The target is an HD domain-containing protein from Fusobacteriia.

Target sequence: MFNRIKQGITFLIPNYTKKDNELMEQYLNYAERKIFFEMSKYDKKHSIKVLKDVMKSNLKDNQMMLKLALLHDVGKENISLLERINYVLFQKSEKMKNHTKKGFEKLKNINLELANLILIHHNEDLQDENMIEFQKIDDKN

Starting minibinder sequence: SMSPERKKAVAAALAPMAAEFEVNLAEKDRLLDELEENPGDPEIERQYRAVYRRLMEQARRMFEVLN

Here is the predicted structure of the unmutated complex.
Amino acid sequence: MFNRIKQGITFLIPNYTKKDNELMEQYLNYAERKIFFEMSKYDKKHSIKVLKDVMKSNLKDNQMMLKLALLHDVGKENISLLERINYVLFQKSEKMKNHTKKGFEKLKNINLELANLILIHHNEDLQDENMIEFQKIDDKN
Amino acid sequence: SMSPERKKAVAAALAPMAAEFEVNLAEKDRLLDELEENPGDPEIERQYRAVYRRLMEQARRMFEVLN
Repeated sequence: MFNRIKQGITFLIPNYTKKDNELMEQYLNYAERKIFFEMSKYDKKHSIKVLKDVMKSNLKDNQMMLKLALLHDVGKENISLLERINYVLFQKSEKMKNHTKKGFEKLKNINLELANLILIHHNEDLQDENMIEFQKIDDKN
Repeated sequence: SMSPERKKAVAAALAPMAAEFEVNLAEKDRLLDELEENPGDPEIERQYRAVYRRLMEQARRMFEVLN
């Protein structure tokens, strides 16, 4: 019912640590790291949690899914907690509806395959088994 | 599934809580930056622990609205 809102609130309190940063650096190249650093501390913390869950899954050896965990929300800059809550409850937010397109635009010239995955990661009719599993992991976060 | 009226009531109750929560999250991050610049400072550590406890209580209150 409200589990996604509760989980979002819970994930905001832990810090983004030097160890989290070292973990991120294992999977992102220099250009990708620059994009990651533009993310809010909020989104960085969420992305690290998703990464850790992907690392515990059958996706753990898929480098593209590990990069996707870190960067899938890159387009959500300037989206407040209240805007996120309203989106979960009413699905009314132009910022939330457009965030995958914004993520694509940021990455299309850096990692086009990743940019395309970011664009589609919220689609309801995914056919690729790895993307279906990623979406399940992300929905739990 | 939840009624539209229940959703509106929950959103209205959470709005001021979410705003206050984000203010305290920013304060926590500011204090963490200060602590990294002043490792072991007991006053900064005290303030950091206080804001962290405040965030936990705010989360608990928001969860009550969501129950």

All structures and binding outcomes described here come from computation, not from measurement.

## Variant 1: position 63

Mutating the binder's phenylalanine 63 to serine is predicted to be neutral. The ring, on helix 2, lies against target Lys6 and Ile9, whereas serine only grazes Lys6. That packing apparently adds little in this setting. The starting design remains the current lead.

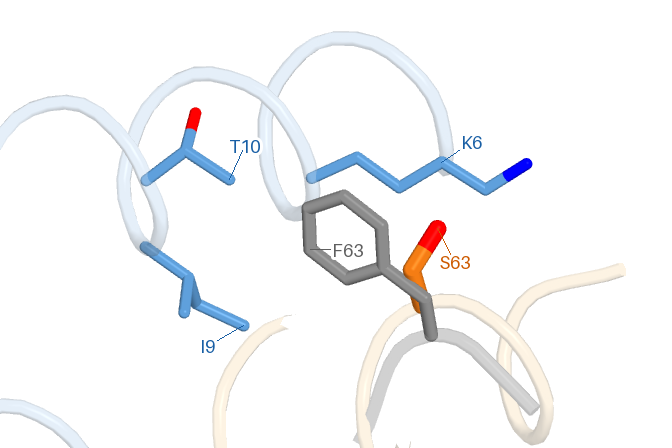
Phenylalanine 63 (gray) to serine (orange), with target Lys6, Ile9 and Thr10 in blue. Here and below, any dashes link polar atoms that lie close in one sampled model; a bond that most other predictions lack is treated as absent in the text.

## Variant 2: positions 15 and 28

Alanine 15 to valine and lysine 28 to glutamine, both in helix 1, are together strongly disfavored by the calculation. In the lead, Ala15 sits against target Leu82, while Lys28 hydrogen-bonds to target Asn15 and the backbone of Ile13. The variant cannot be placed reliably on the target. A branched valine may crowd Leu82, or glutamine may fail to replace lysine's bonds, but the two effects cannot be separated.

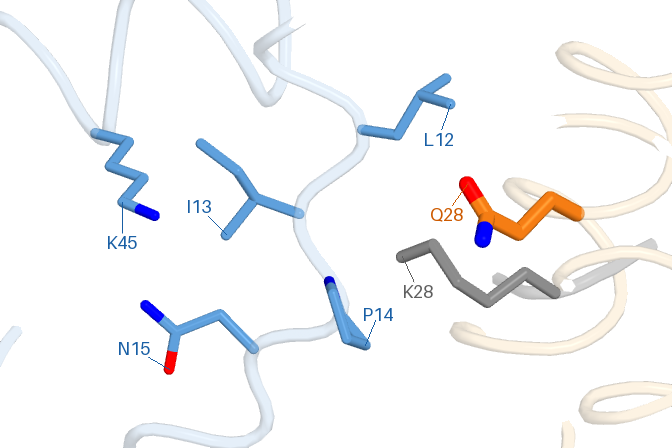
Lysine 28 to glutamine, near target Ile13, Pro14, Asn15 and Lys45.

## Variant 3: positions 2 and 11

With methionine 2 to proline and alanine 11 to leucine, predicted affinity is higher. Proline, in the N-terminal loop, keeps methionine's contact with target Phe2 and adds Met1. On helix 1, alanine touches only target Phe90, whereas leucine reaches Leu82, Asn86 and Leu89. Binder Arg6 and Lys7 also settle against target Phe2 and Leu89, respectively. Fuller coverage of these largely nonpolar surfaces plausibly explains the gain, and both mutations pass into the current lead.

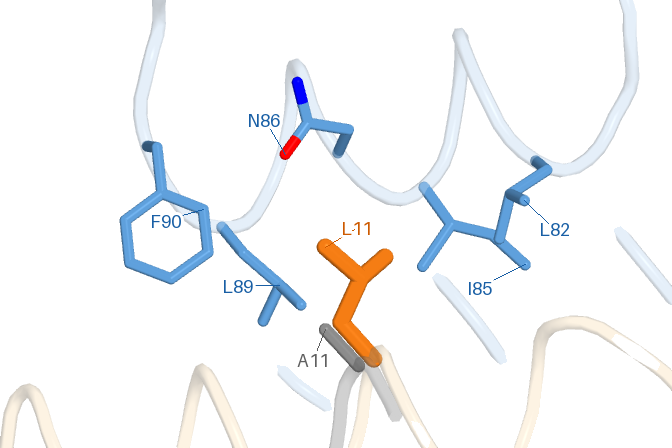
Alanine 11 to leucine, among target Leu82, Ile85, Asn86, Leu89 and Phe90.

## Variant 4: positions 56 and 67

Methionine 56 to histidine with asparagine 67 to aspartate leaves predicted affinity about the same. Histidine rests on target Ile13 as methionine does, and at the binder's C-terminus a hydrogen bond to target Lys6 becomes a salt bridge. An ion pair at a chain end often earns little, since water competes for both charges. Neither mutation is kept.

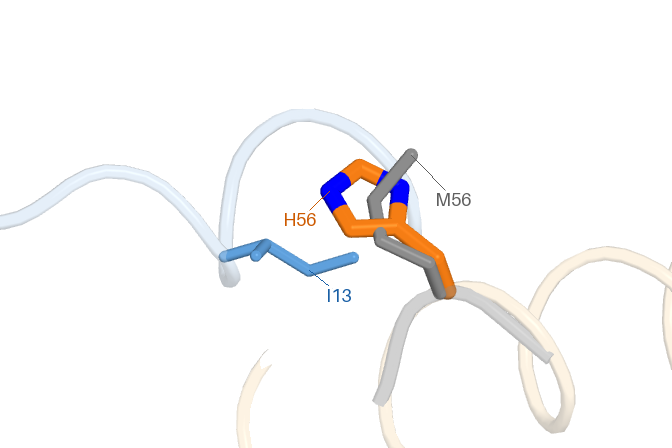
Methionine 56 to histidine, beside target Ile13.

## Variant 5: positions 21 and 63

Phenylalanine 21 to isoleucine, combined with phenylalanine 63 to methionine, is favored by the calculation. Phe21, in helix 1, spans target Ile9, Leu12, Ile13 and Leu81, while isoleucine reaches only Leu12. Met63 preserves the packing against target Lys6 and Ile9, and binder Leu11 shifts from target Leu82 to Phe90. The contacts, which thin out overall, do not explain the gain; perhaps the helices seat more easily without the rigid rings. This variant becomes the current lead.

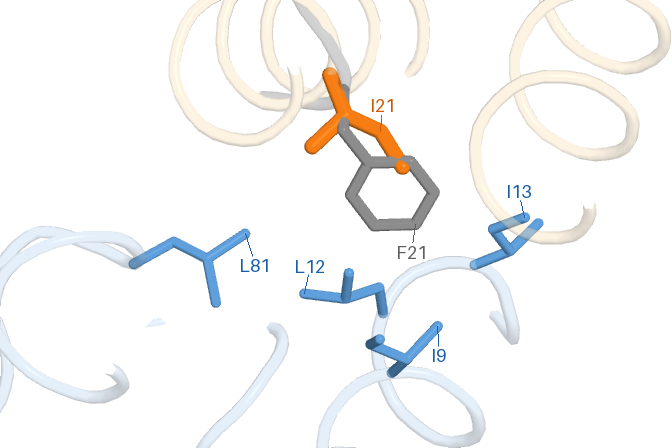
Phenylalanine 21 to isoleucine, facing target Ile9, Leu12, Ile13 and Leu81.

## Variant 6: positions 7 and 14

Lysine 7 to arginine plus leucine 14 to tryptophan is predicted to be highly deleterious. In the lead, Lys7 lies along target Leu89 and Phe90 and hydrogen-bonds to the Leu89 backbone, while Leu14 meets target Ile85. No dependable binding mode emerges for the variant. The bulky indole may not fit against Ile85, although arginine could also disturb the backbone bond.

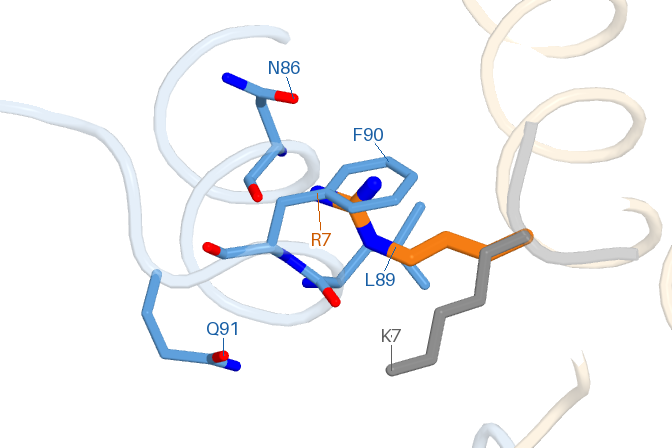
Lysine 7 to arginine, overlaid on the earlier design's pose, with target Asn86, Leu89, Phe90 and Gln91.

## Variant 7: positions 22 and 66

When glutamate 22 goes to glutamine and leucine 66 to proline, predicted affinity is far lower. Glutamine retains glutamate's hydrogen bond to the backbone of target Leu81. Proline, however, gives up leucine's seat on target Phe2, Ile5 and Lys6, merely brushing the last, and binder Leu14 and Met63 lose their hold on target Ile85 and Ile9. Proline is the likelier culprit, as it could also distort the end of helix 2.

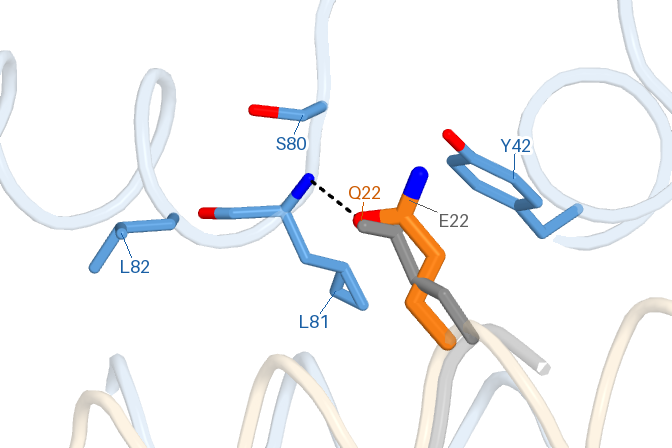
Glutamate 22 to glutamine, near target Ser80, Leu81 and Leu82.

## Variant 8: position 25

Changing leucine 25 to arginine makes little difference to the calculation. Either side chain reaches from helix 1 to target Leu12, arginine presumably using its aliphatic stem. The salt bridge between binder Asp29 and target Lys41 disappears at no evident cost. The lead keeps leucine.

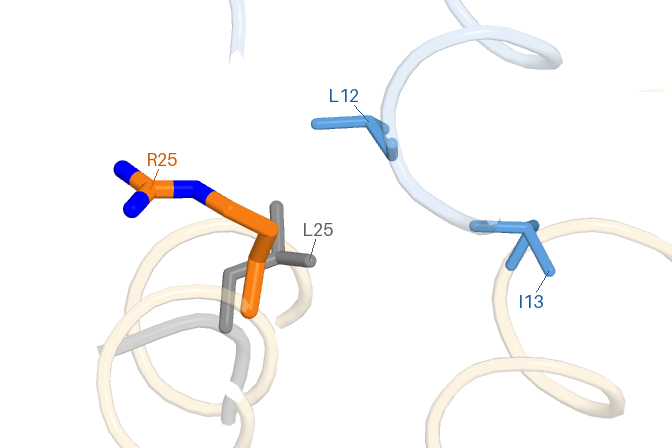
Leucine 25 to arginine, beside target Leu12 and Ile13.

## Variant 9: position 11

Leucine 11 to glutamate is predicted to be neutral. Glutamate loses leucine's contact with target Asn86 but stays against Leu89 and Phe90, and binder Lys8 now touches Phe90 too. The site may be open enough for the methylenes to pack while the carboxylate stays solvated. Leucine is retained, though it does not seem uniquely suited.

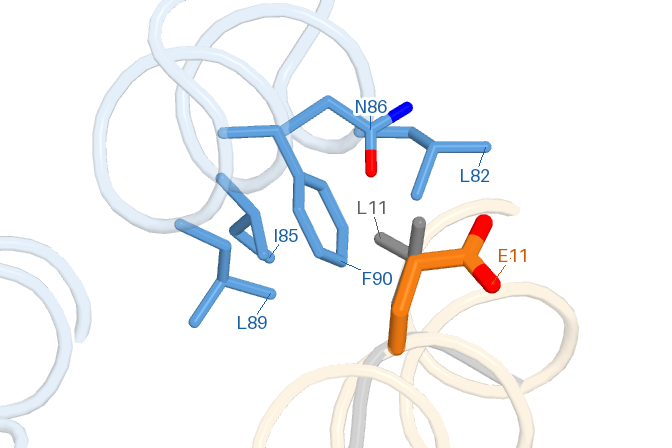
Leucine 11 to glutamate, with target Asn86, Leu89 and Phe90.

## Variant 10: positions 22 and 66

Pairing glutamate 22 to leucine with leucine 66 to methionine is heavily disfavored, and the modelled complex is too uncertain to interpret. A leucine side chain at 22 cannot hydrogen-bond to the backbone of target Leu81. Methionine at 66 is a fairly conservative replacement against target Phe2, Ile5 and Lys6, so suspicion falls mainly on position 22, without proof.

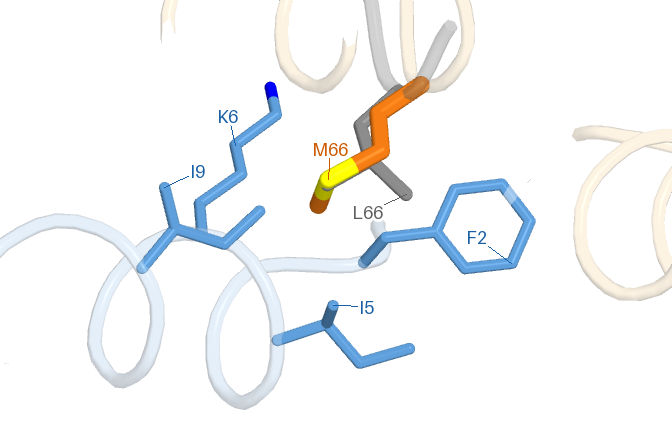
Leucine 66 to methionine, overlaid on the earlier design's pose, with target Phe2, Ile5, Lys6 and Ile9.

## Variant 11: positions 6 and 63

Arginine 6 to phenylalanine and methionine 63 to tyrosine give much lower predicted affinity. Phe6 touches target Phe2 just as arginine does, while Tyr63 keeps methionine's contact with target Lys6 but not Ile9. Serine at 63 also loses Ile9 and is tolerated, so that loss alone is a poor explanation. The contacts leave the size of this drop unexplained.

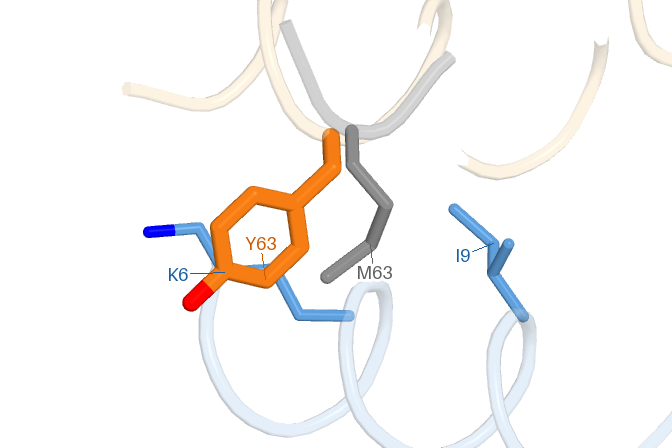
Methionine 63 to tyrosine, beside target Lys6 and Ile9.

## Variant 12: position 10

On its own, valine 10 to phenylalanine is predicted to be strongly deleterious. Both residues contact target Phe2, but with the ring in place, binder Arg6 leaves Phe2 and binder Leu14 leaves target Ile85. These neighbors lie one helical turn to either side, which suggests that the larger side chain props helix 1 away from the target.

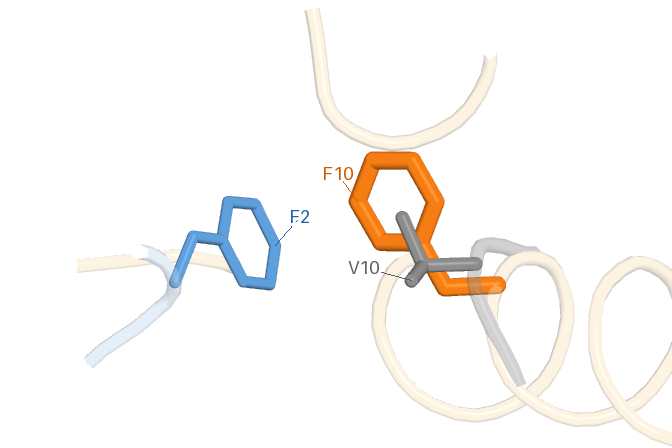
Valine 10 to phenylalanine, next to target Phe2.

## Variant 13: positions 52 and 55

Tyrosine 52 to phenylalanine with leucine 55 to tyrosine is disfavored by the calculation. In the lead, both helix 2 residues press on target Ile13. Phe52 scarcely reaches it, while Tyr55 lies against target Leu12 and Ile13 and hydrogen-bonds to their backbone. Meanwhile, binder Lys28 loses its own bond to the Ile13 backbone, and Asp29 its salt bridge to target Lys41. The new hydroxyl may simply displace an existing partner while the packing at 52 loosens.

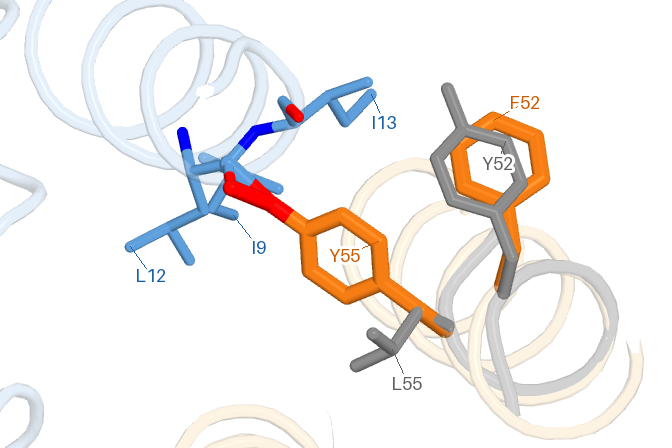
Leucine 55 to tyrosine and tyrosine 52 to phenylalanine, with target Ile9, Leu12 and Ile13.

## Variant 14: position 32

Leucine 32 to histidine is predicted to be beneficial. Leucine, late in helix 1, touches only target Asn15, whereas histidine also reaches Thr17. A turn further on, binder Glu36 now rests on Thr17 and forms hydrogen bonds with target Lys18 that involve the backbone. The imidazole probably suits this polar loop better and lets the end of the helix engage. The Asp29 salt bridge to target Lys41 is lost, again appearing dispensable. His32 joins the current lead.

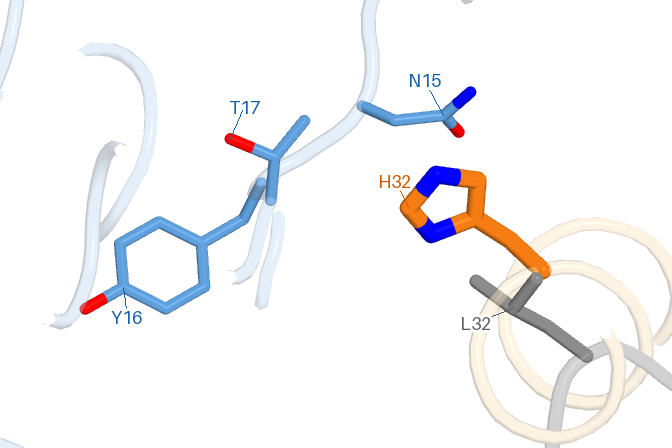
Leucine 32 to histidine, alongside target Asn15, Tyr16 and Thr17.

## Variant 15: positions 22 and 36

With glutamate 22 to tyrosine and glutamate 36 to lysine, predicted affinity falls steeply, and the binder finds no well-defined placement. Tyrosine is unlikely to reproduce glutamate's bond to the backbone of target Leu81, and lysine at 36 would bring a positive charge up to target Lys18. Either could be responsible.

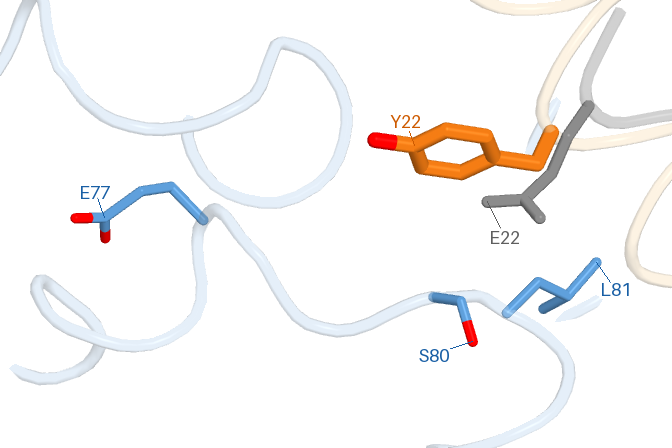
Glutamate 22 to tyrosine, overlaid on the earlier design's pose, with target Glu77, Ser80 and Leu81.

## Variant 16: positions 7 and 22

Lysine 7 to arginine together with glutamate 22 to isoleucine is sharply disfavored, leaving no trustworthy model of the complex. Both original residues bond to the target's backbone, Lys7 at Leu89 and Glu22 at Leu81. Isoleucine has no polar group for the job and arginine has a different geometry, so helix 1 may lose both anchors.

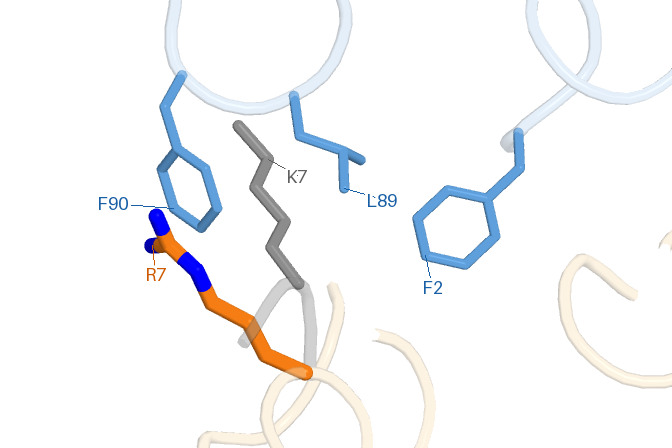
Lysine 7 to arginine, overlaid on the earlier design's pose, with target Phe2, Leu89 and Phe90.

## Variant 17: positions 11 and 33

Leucine 11 to phenylalanine and aspartate 33 to tyrosine lower the predicted affinity. Phe11 keeps leucine's contacts with target Asn86, Leu89 and Phe90 and adds Leu82. Tyr33 forfeits aspartate's salt bridge to target Lys41 and finds no lasting partner. The lost ion pair may outweigh the extra packing, though the ring at 11 could carry its own cost.

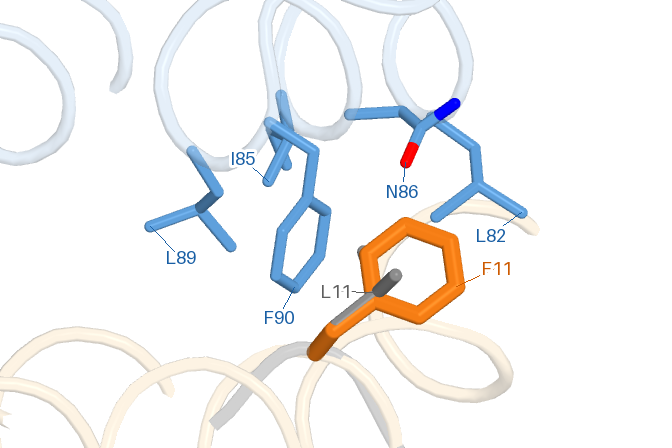
Leucine 11 to phenylalanine, among target Leu82, Ile85, Asn86, Leu89 and Phe90.

## Variant 18: positions 22 and 36

Glutamate 22 to leucine with glutamate 36 to lysine is predicted to be severely deleterious. There is no reliable structure from which to read new contacts. In the lead, these glutamates engage target Leu81 and Lys18, and losing a hydrogen bond at the first while placing a like charge near the second could account for the result.

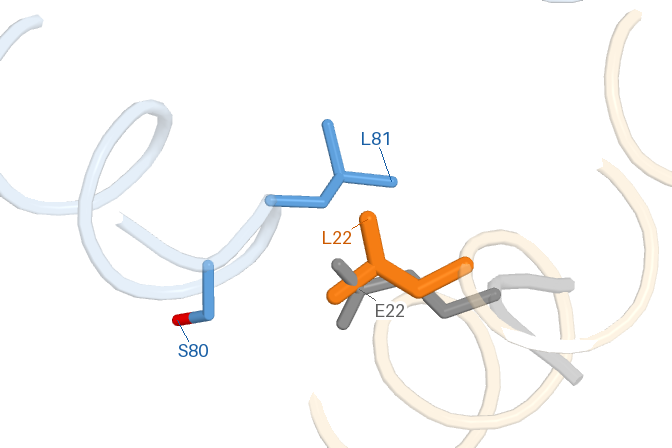
Glutamate 22 to leucine, overlaid on the earlier design's pose, with target Ser80 and Leu81.

## The final design

The best design overall is variant 14, with far higher predicted affinity than the start and a confidently modelled interface. It carries methionine 2 to proline, alanine 11 to leucine, phenylalanine 21 to isoleucine, leucine 32 to histidine and phenylalanine 63 to methionine.

Final sequence: SPSPERKKAVLAALAPMAAEIEVNLAEKDRLHDELEENPGDPEIERQYRAVYRRLMEQARRMMEVLN

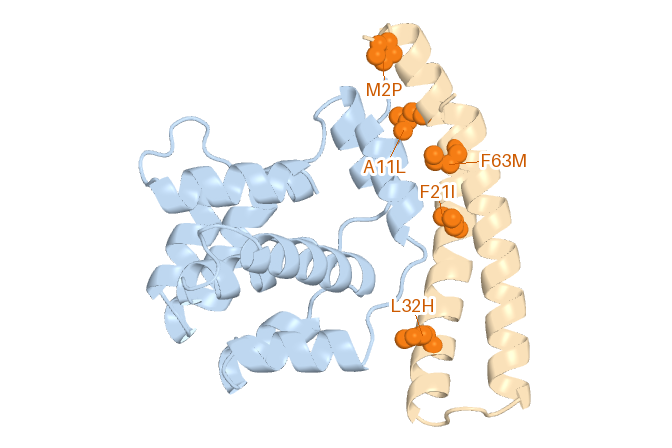
The final complex, with the target pale blue, the binder pale orange and side chains that differ from the start as orange spheres.

## What this target wants

The predictions favor mostly small or medium nonpolar side chains over the target's hydrophobic patches. Binder Leu11, Leu14, Ala15 and Ala18 cover the target helix from Leu81 to Phe90. Binder Pro2, Val10, Met62, Met63 and Leu66 cover the target's N-terminal stretch, and Tyr52, Leu55 and Met56 gather around target Ile13. Isoleucine at 21 and methionine at 63 are favored as a pair over phenylalanines, while position 11 tolerates glutamate and position 25 arginine.

Around this packing, the favored designs keep polar partners for the target's backbone: Lys7 for Leu89, Glu22 for Leu81 and Lys28 for Ile13. Histidine at 32, facing target Asn15 and Thr17, is the only gain traced to a single mutation. Nearby, acidic residues complement the target's lysines, with Asp33 at Lys41 and Glu36 and Glu37 at Lys18.

The calculations argue against added aromatic bulk, most clearly at position 10 and, in paired mutations only, at 6, 14, 33 and 55 or as tyrosine at 63. Every variant that replaces Glu22 is strongly disfavored, although each carries a second mutation. With the same caveat, the predictions favor avoiding arginine at 7, lysine at 36 and proline at 66.